Biochemist: The site on our target, the phosphocarrier protein HPr from Christensenella, mixes exposed hydrocarbon with polar and charged groups. How does a binder cover the greasy parts without stranding a charge away from water? We have a 77-residue minibinder to work from.

Target: MICKTMKIKNNVGLHARPVSVIAAEAQKYCSEISLKHGCDAVSAKSSVKLLSLCVGAGHTVELICDGPDEKIAMEQLTKVFEHINEEN

Starting design: SDEILKFLKKIAKKVESSVDVEITQKGKNHYELTFKNKKTGKKKTPNLLLDDDDPEMIKEDLKMIKEVVKIIKKKLQ

Here is the predicted structure of the unmutated complex.
């Protein structure tokens, strides 16, 4: 299990477009992948559940990858979050 | 933009009477819907950014919002 804290730096937060990109990438891996915001944790493989986390600009989230491919999943999803933070 | 606001108001009216819904426009295509449970005071604000220029993207985003509203209603209870 790998856990990493990330800050959402774009101006809008995790709206429909970023959550769709996150979910599509997460679905590539066999690992269980969760995103945590405050007291809530959801599967990162569901864009609807990700959007329901209500993550806004400047908020902090925890990415949790647990499974056989957890290392590559964490690495690739970290890159997805970096691109989201660059796009405003 | 008027069409998006009308749709959001329709969704807000269908929410149960125990939950207050407030719609705030933060930008041209950026809306916030704040859901508040009247009894517990719990709040959730899903983040909306919609693009009026692509009707198919708007339809998909609005479908997603409808499902998100169902989840938020459960979390607020």
């Amino acid at each position: 299990m790998i856990c990493k804290t990330m800050k959402i730096k774009n101006n809008v937060g995790l709206h429909a477009r970023p959550v769709s990109v996150i979910a599509a990438e997460a679905q590539k891996y066999c690992s269980e992948i969760s995103l945590k915001h405050g007291c809530d944790a959801v599967s990162a493989k569901s864009s609807v559940k990700l959007l329901s986390l209500c993550v806004g600009a400047g908020h902090t989230v925890e990415l949790i990858c647990d499974g056989p491919d957890e290392k590559i999943a964490m690495e690739q999803l970290t890159k997805v979050f970096e691109h989201i933070n660059e796009e405003n | 933009s008027d069409e998006i606001l009308k749709f959001l108001k329709k969704i807000a009216k269908k929410v149960e009477s125990s939950v207050d819904v407030e719609i705030t426009q933060k930008g041209k295509n950026h809306y916030e819907l704040t859901f508040k449970n009247k009894k517990t005071g719990k709040k959730k604000t899903p983040n909306l950014l919609l693009d009026d220029d692509d009707p198919e993207m708007i339809k998909e985003d609005l479908k997603m919002i409808k499902e998100v509203v169902k989840i938020i209603k459960k979390k607020l209870q």

Structural biologist: The binder offers its third strand to the target's loops around V12 and C54, and its second helix to the helices bearing R17, V48, L51 and S52. Every structure and binding effect here comes from computation, not measurement.

Biochemist: Binder L49, on that strand, rests against target V12 and H15. Is L49Y expected to enhance or reduce affinity?

Structural biologist: It is expected to enhance it greatly, giving us our working design. Tyrosine keeps the same partners, and its broad ring probably covers the valine and histidine better.

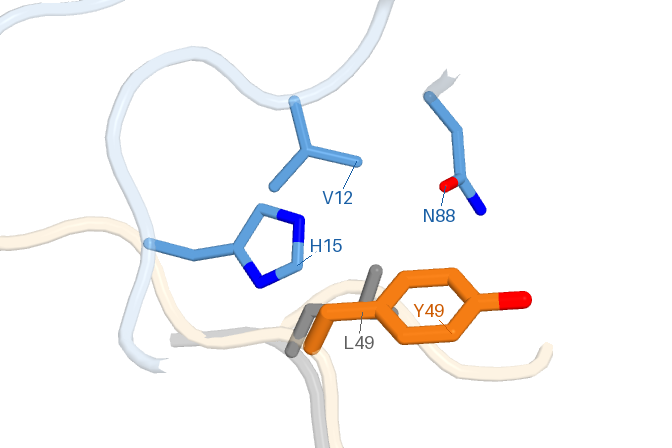
L49Y near target V12, H15 and N88, with the old side chain gray, the new one orange and target residues blue. Each close-up shows one of several predicted models, with close polar atoms joined by dashes; only those that persist from model to model count as bonds in the text.

Biochemist: With Y49D replacing that ring against target V12 and H15, is predicted binding gained or reduced?

Structural biologist: Sharply reduced, so tyrosine stays. Aspartate reaches the same residues, but likely covers little and is costly to strip of water. New polar contacts elsewhere, including a salt bridge from binder D52 to target R17, don't compensate.

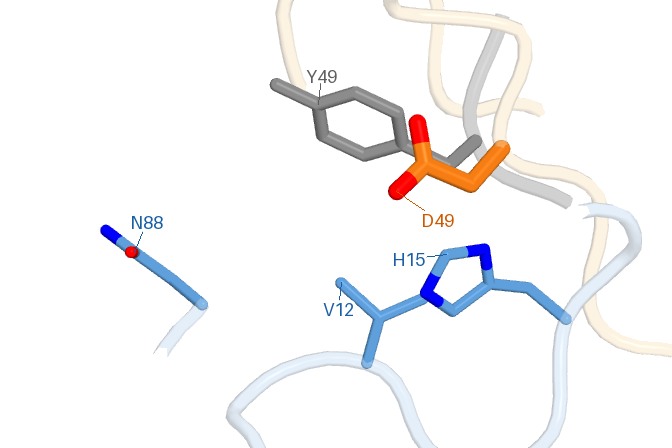
Y49D beside target V12, H15 and N88.

Biochemist: On the helix, binder V68 contacts target V48, L51 and S52. Is V68A predicted to be the better binder?

Structural biologist: Yes, and we carry it forward. Alanine keeps target L51 and S52, while binder I72 now reaches S52 and C54, although binder K75 loses a hydrogen bond to S52. The smaller side chain may let the helix settle closer.

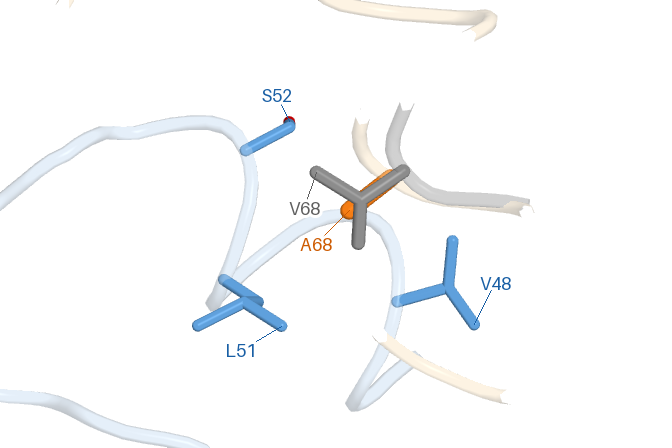
V68A with target V48, L51 and S52.

Biochemist: Take binder I72, now against target S52 and C54. Does the I72N variant bind more tightly than the working design in the models?

Structural biologist: No, less tightly, so we keep isoleucine. Asparagine holds S52 but loses C54, suggesting that the cysteine favors a nonpolar neighbor.

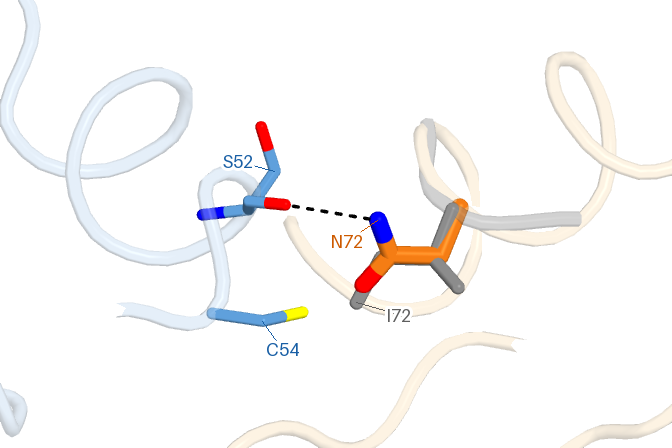
I72N alongside target S52 and C54.

Biochemist: Binder N47, in the strand, leans on target V12. Is N47P predicted to weaken binding?

Structural biologist: No, to strengthen it, and proline joins the working design. It touches target V12, G13, L14, H15, C54 and V55, and binder D61 regains its salt bridge with target R17. The rigid ring seems to nest between the two loops.

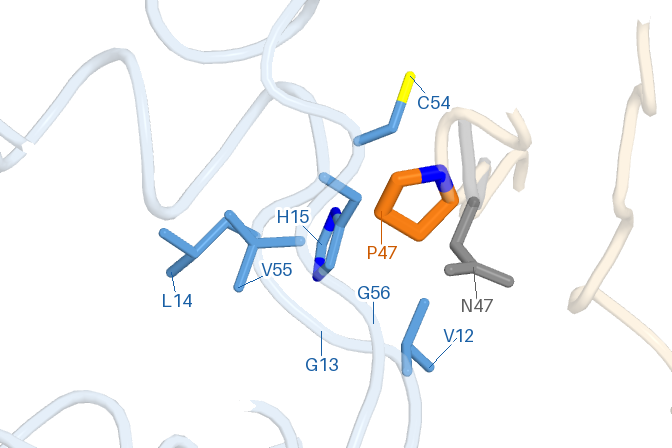
N47P among target V12, G13, L14, H15, C54, V55 and G56.

Biochemist: Binder Y49 lies on target V12 and H15, and binder M57 on target R17. What is Y49M+M57W expected to do to affinity?

Structural biologist: Reduce it, so neither is kept. Both new residues retain the old partners. Losing the ring at 49 is a plausible cause, but the pair can't be separated.

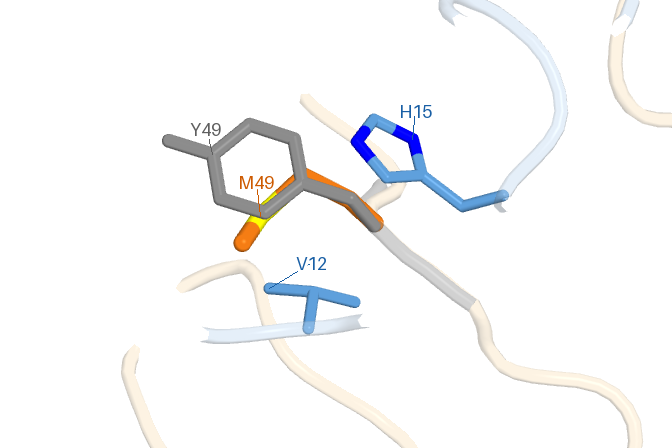
Y49M next to target V12 and H15.

Biochemist: Binder T45 only grazes target C54. Is modelled binding gained or reduced with T45I?

Structural biologist: Neither; it's about unchanged, and threonine remains. Isoleucine also just brushes C54, so its extra hydrocarbon apparently finds little to cover.

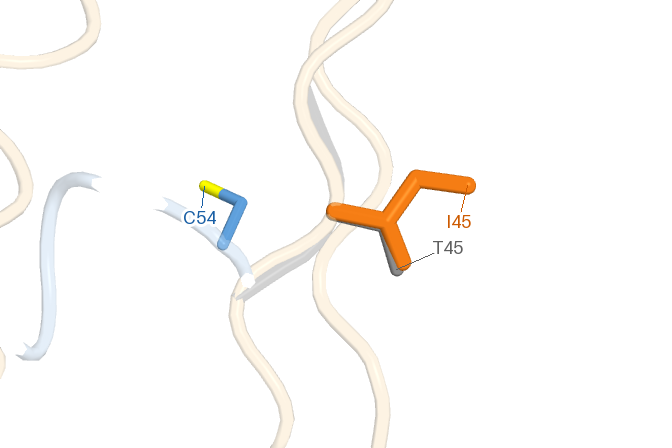
T45I near target C54.

Biochemist: Binder P47 spans the target's V12 and C54 loops. Is P47G predicted to make a better binder?

Structural biologist: No, a worse one, so proline stays. Glycine only skims target V12, H15 and L51. It probably leaves the hollow empty and loosens the strand.

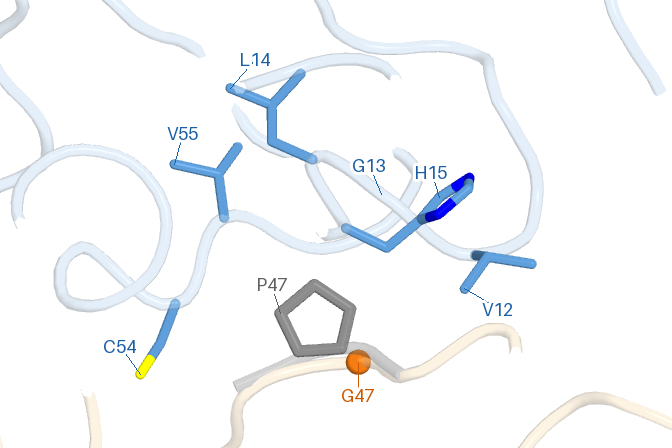
P47G with target V12, G13, L14, H15, C54 and V55.

Biochemist: Back at binder T45, on the fringe of target C54, is the T45D variant computed to bind more tightly than the working design?

Structural biologist: No, far less tightly, and we leave it. Aspartate itself still hardly meets C54, but binder H30 loses target V12, and binder P47 loses V12 and G13. Binder L48 gains target L51 and binder D52 pairs with R17, suggesting a shifted pose. Unlike threonine and isoleucine, aspartate is charged and lacks the beta branching that suits strands; either could matter.

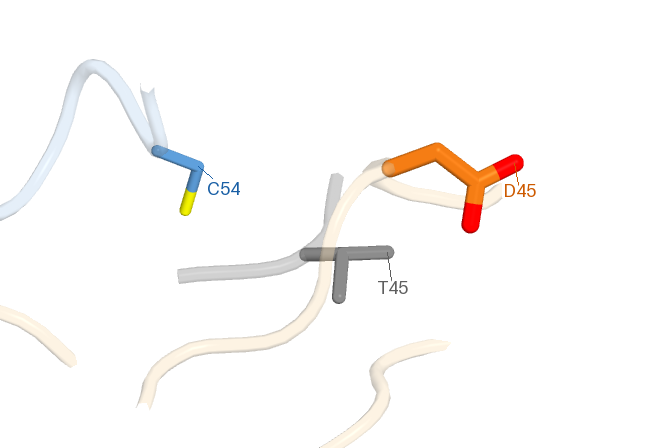
T45D near target C54.

Biochemist: Binder D61 touches target A16 and forms a salt bridge with R17. Does D61F weaken predicted binding?

Structural biologist: No, it looks about unaffected, and aspartate is retained. Phenylalanine lies against both A16 and R17, so ring packing may make up for the lost charge pair.

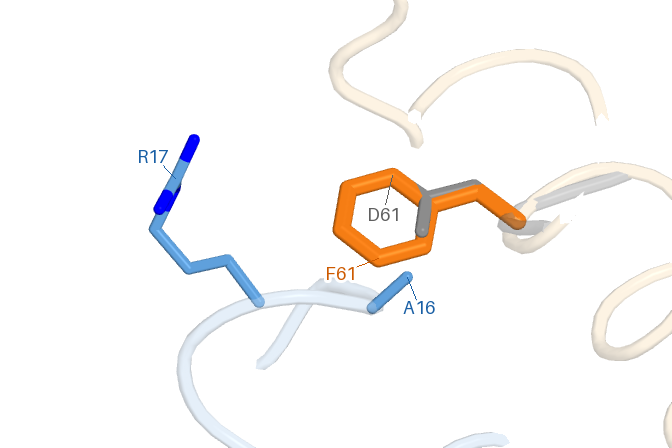
D61F beside target A16 and R17.

Biochemist: Binder L48 has only glancing contact with target V12 and H15. Is L48Q expected to be enhancing or reducing for affinity?

Structural biologist: Reducing, so leucine stays. Glutamine is equally peripheral, but binder P47 loses target L14 and H15, and the bridge from binder D61 to target R17 opens. Leucine may help position its neighbors.

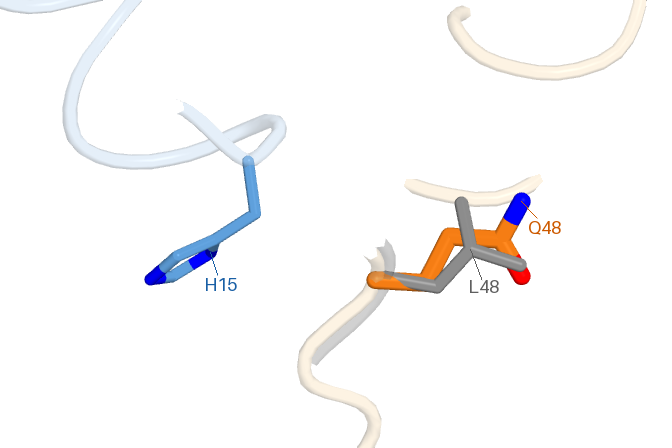
L48Q near target H15.

Biochemist: And with L48Y at that same spot, just short of target V12 and H15, is binding gained or reduced in the prediction?

Structural biologist: Reduced, and again we keep leucine. Tyrosine reaches target L51, yet binder P47 once more loses L14 and H15. Both replacements seem to unseat the proline.

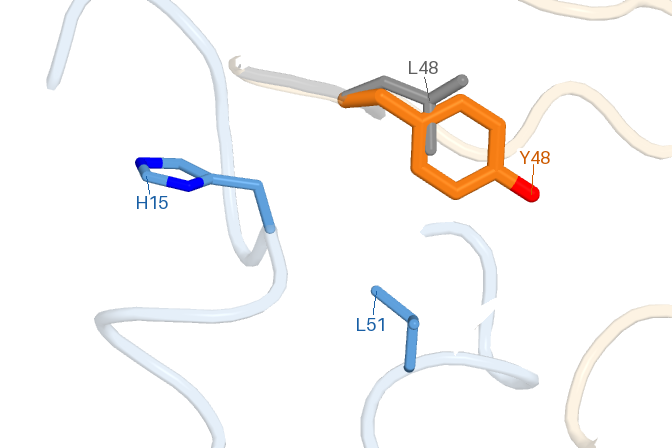
L48Y with target H15 and L51.

Biochemist: Binder A68 sits against target L51 and S52. Is A68N the better binder by prediction?

Structural biologist: No, it's predicted far worse, so alanine remains. Asparagine keeps both partners and hydrogen-bonds to the S52 backbone, but binder I72 loses target C54. That contact was also missing with valine here, which suggests larger side chains prop the helix away.

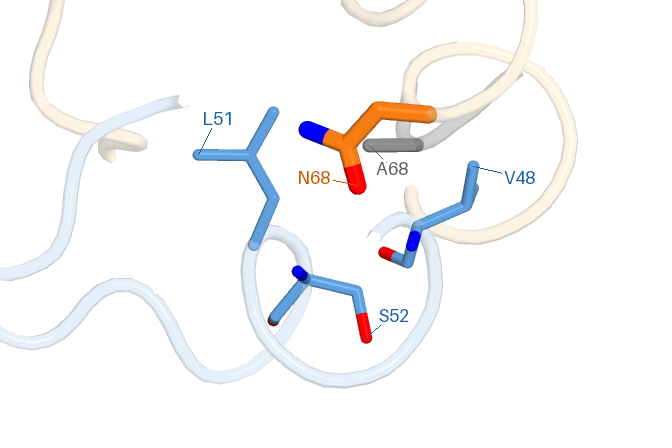
A68N facing target V48, L51 and S52.

Biochemist: Binder K44 makes a salt bridge with target D40 and lies along C54. Should we expect K44L to bind more tightly than the working design?

Structural biologist: No, much less tightly, and lysine stays. Leucine finds no stable partner, and binder P47 loses target V12, G13 and L14. Lysine's reach and charge probably anchor this end of the strand.

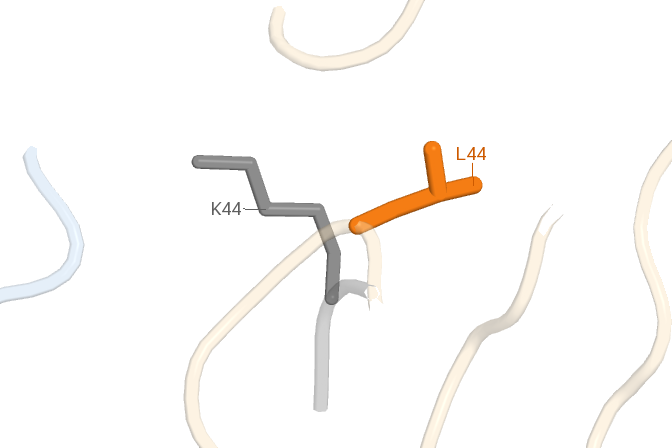
K44L, with the old binder laid onto the new pose and no target residue close enough to draw.

Biochemist: Binder E67 rests on target V48. Does E67Q weaken binding in the models?

Structural biologist: No, binding looks much the same, so we keep glutamate. Glutamine also contacts V48, implying that the charge contributes little.

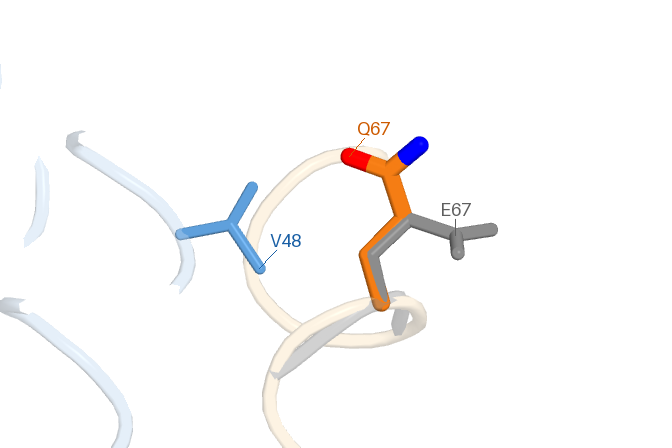
E67Q against target V48.

Biochemist: What about shortening that glutamate on target V48? Is E67D expected to raise or lower affinity?

Structural biologist: Neither, and the working design stands. Aspartate still reaches V48, so this position seems tolerant in length too.

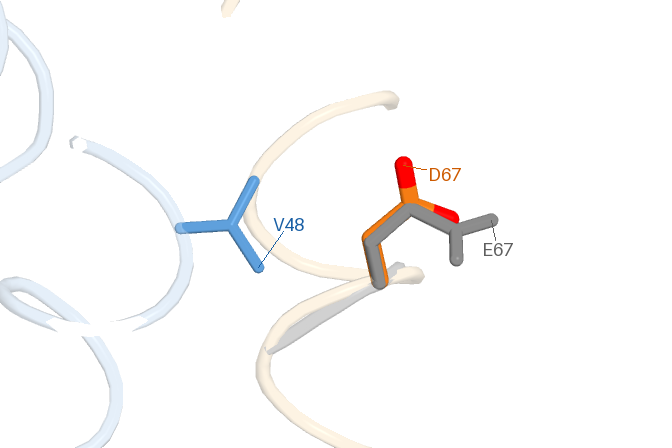
E67D against target V48.

Biochemist: Binder P46 contacts target C54, and binder I72 contacts S52 and C54. Is predicted binding gained or reduced with P46I+I72V?

Structural biologist: Gained, and both enter the working design. I46 lies against target L51 instead, while V72 keeps S52 and C54. Binder P47 gives up target L14, H15 and C54, so the gain isn't simply broader contact. Better nonpolar fit is plausible, but neither mutation can be credited alone.

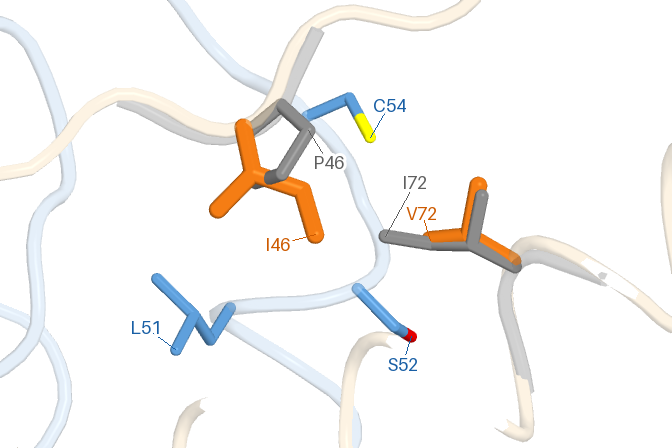
P46I+I72V with target L51, S52 and C54.

Biochemist: Binder A68 meets target L51 and S52, and binder I71 meets S52. Is A68V+I71V predicted to be the better binder?

Structural biologist: No, predicted worse, so we take neither. V68 adds target V48, V71 keeps S52, and binder P47 picks up V55, but binder M64 loses V48. Crowding at 68 would fit the earlier variants, though I71V may contribute.

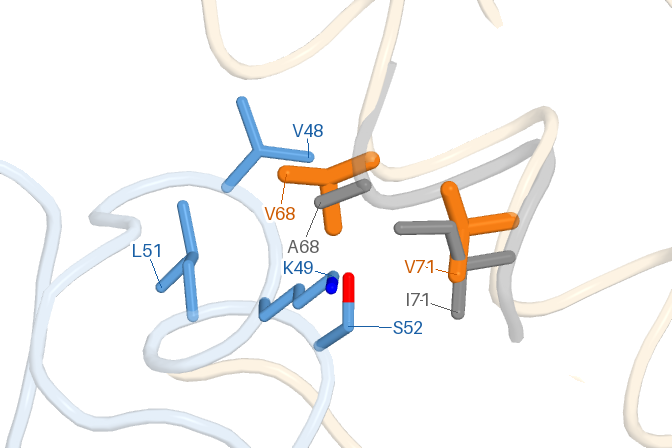
A68V+I71V beside target V48, K49, L51 and S52.

Biochemist: Binder K75 is at the edge of contact with target D40, V42 and S52. Does the K75R variant bind more tightly than the working design in the computation?

Structural biologist: No, about as tightly, and lysine is kept. Arginine forms a salt bridge with target D40 and hydrogen bonds to S52, including its backbone. Those contacts don't explain the flat result, though competition with water may offset them.

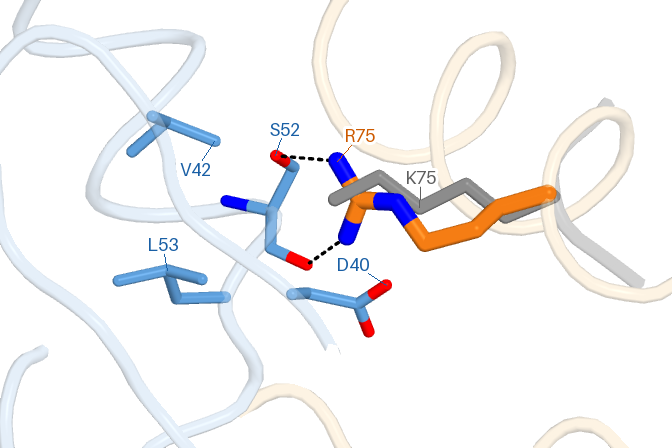
K75R near target D40, V42, S52 and L53.

Biochemist: Which design comes out best overall?

Structural biologist: The one carrying P46I+N47P+L49Y+V68A+I72V. It is predicted to bind far better than the starting design, with a confidently modelled interface.

Final design: SDEILKFLKKIAKKVESSVDVEITQKGKNHYELTFKNKKTGKKKTIPLYLDDDDPEMIKEDLKMIKEAVKIVKKKLQ

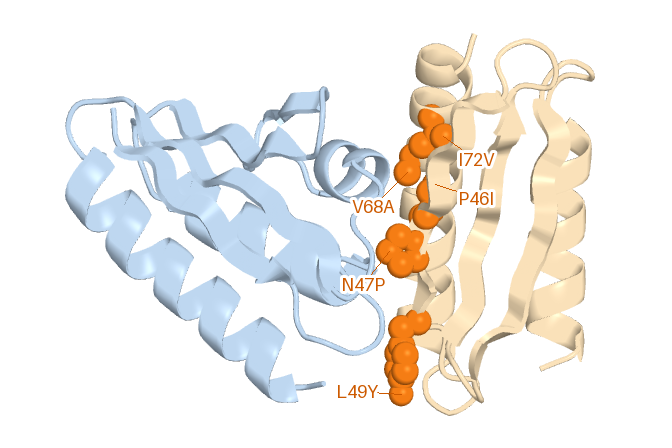
The whole final complex, with the target pale blue, the binder pale orange and side chains that differ from the start as orange spheres.

Biochemist: So what does this target want from a binder?

Structural biologist: Along the binder's strand, the predictions favor lysine at 44 to pair with target D40, proline at 47 against target V12 and G13, and tyrosine at 49 over target V12 and H15. Leucine at 48 appears to support that arrangement.

On the helix, they favor a small residue at 68 against target L51 and S52, and a nonpolar one at 72 against target C54. Valine there and isoleucine at 46, on target L51, are supported only as a pair. Binder M64 covers target A16, S47, V48 and L51, though it is never varied. Positions 61, 67 and 75 tolerate the replacements tried.

The predictions argue against aspartate at 45 or 49, asparagine at 68 or 72, glycine at 47, glutamine or tyrosine at 48, and leucine at 44. Overall they favor snug nonpolar packing held by the lysine's charge pair, and an added hydrogen bond or salt bridge alone promises no gain in predicted affinity.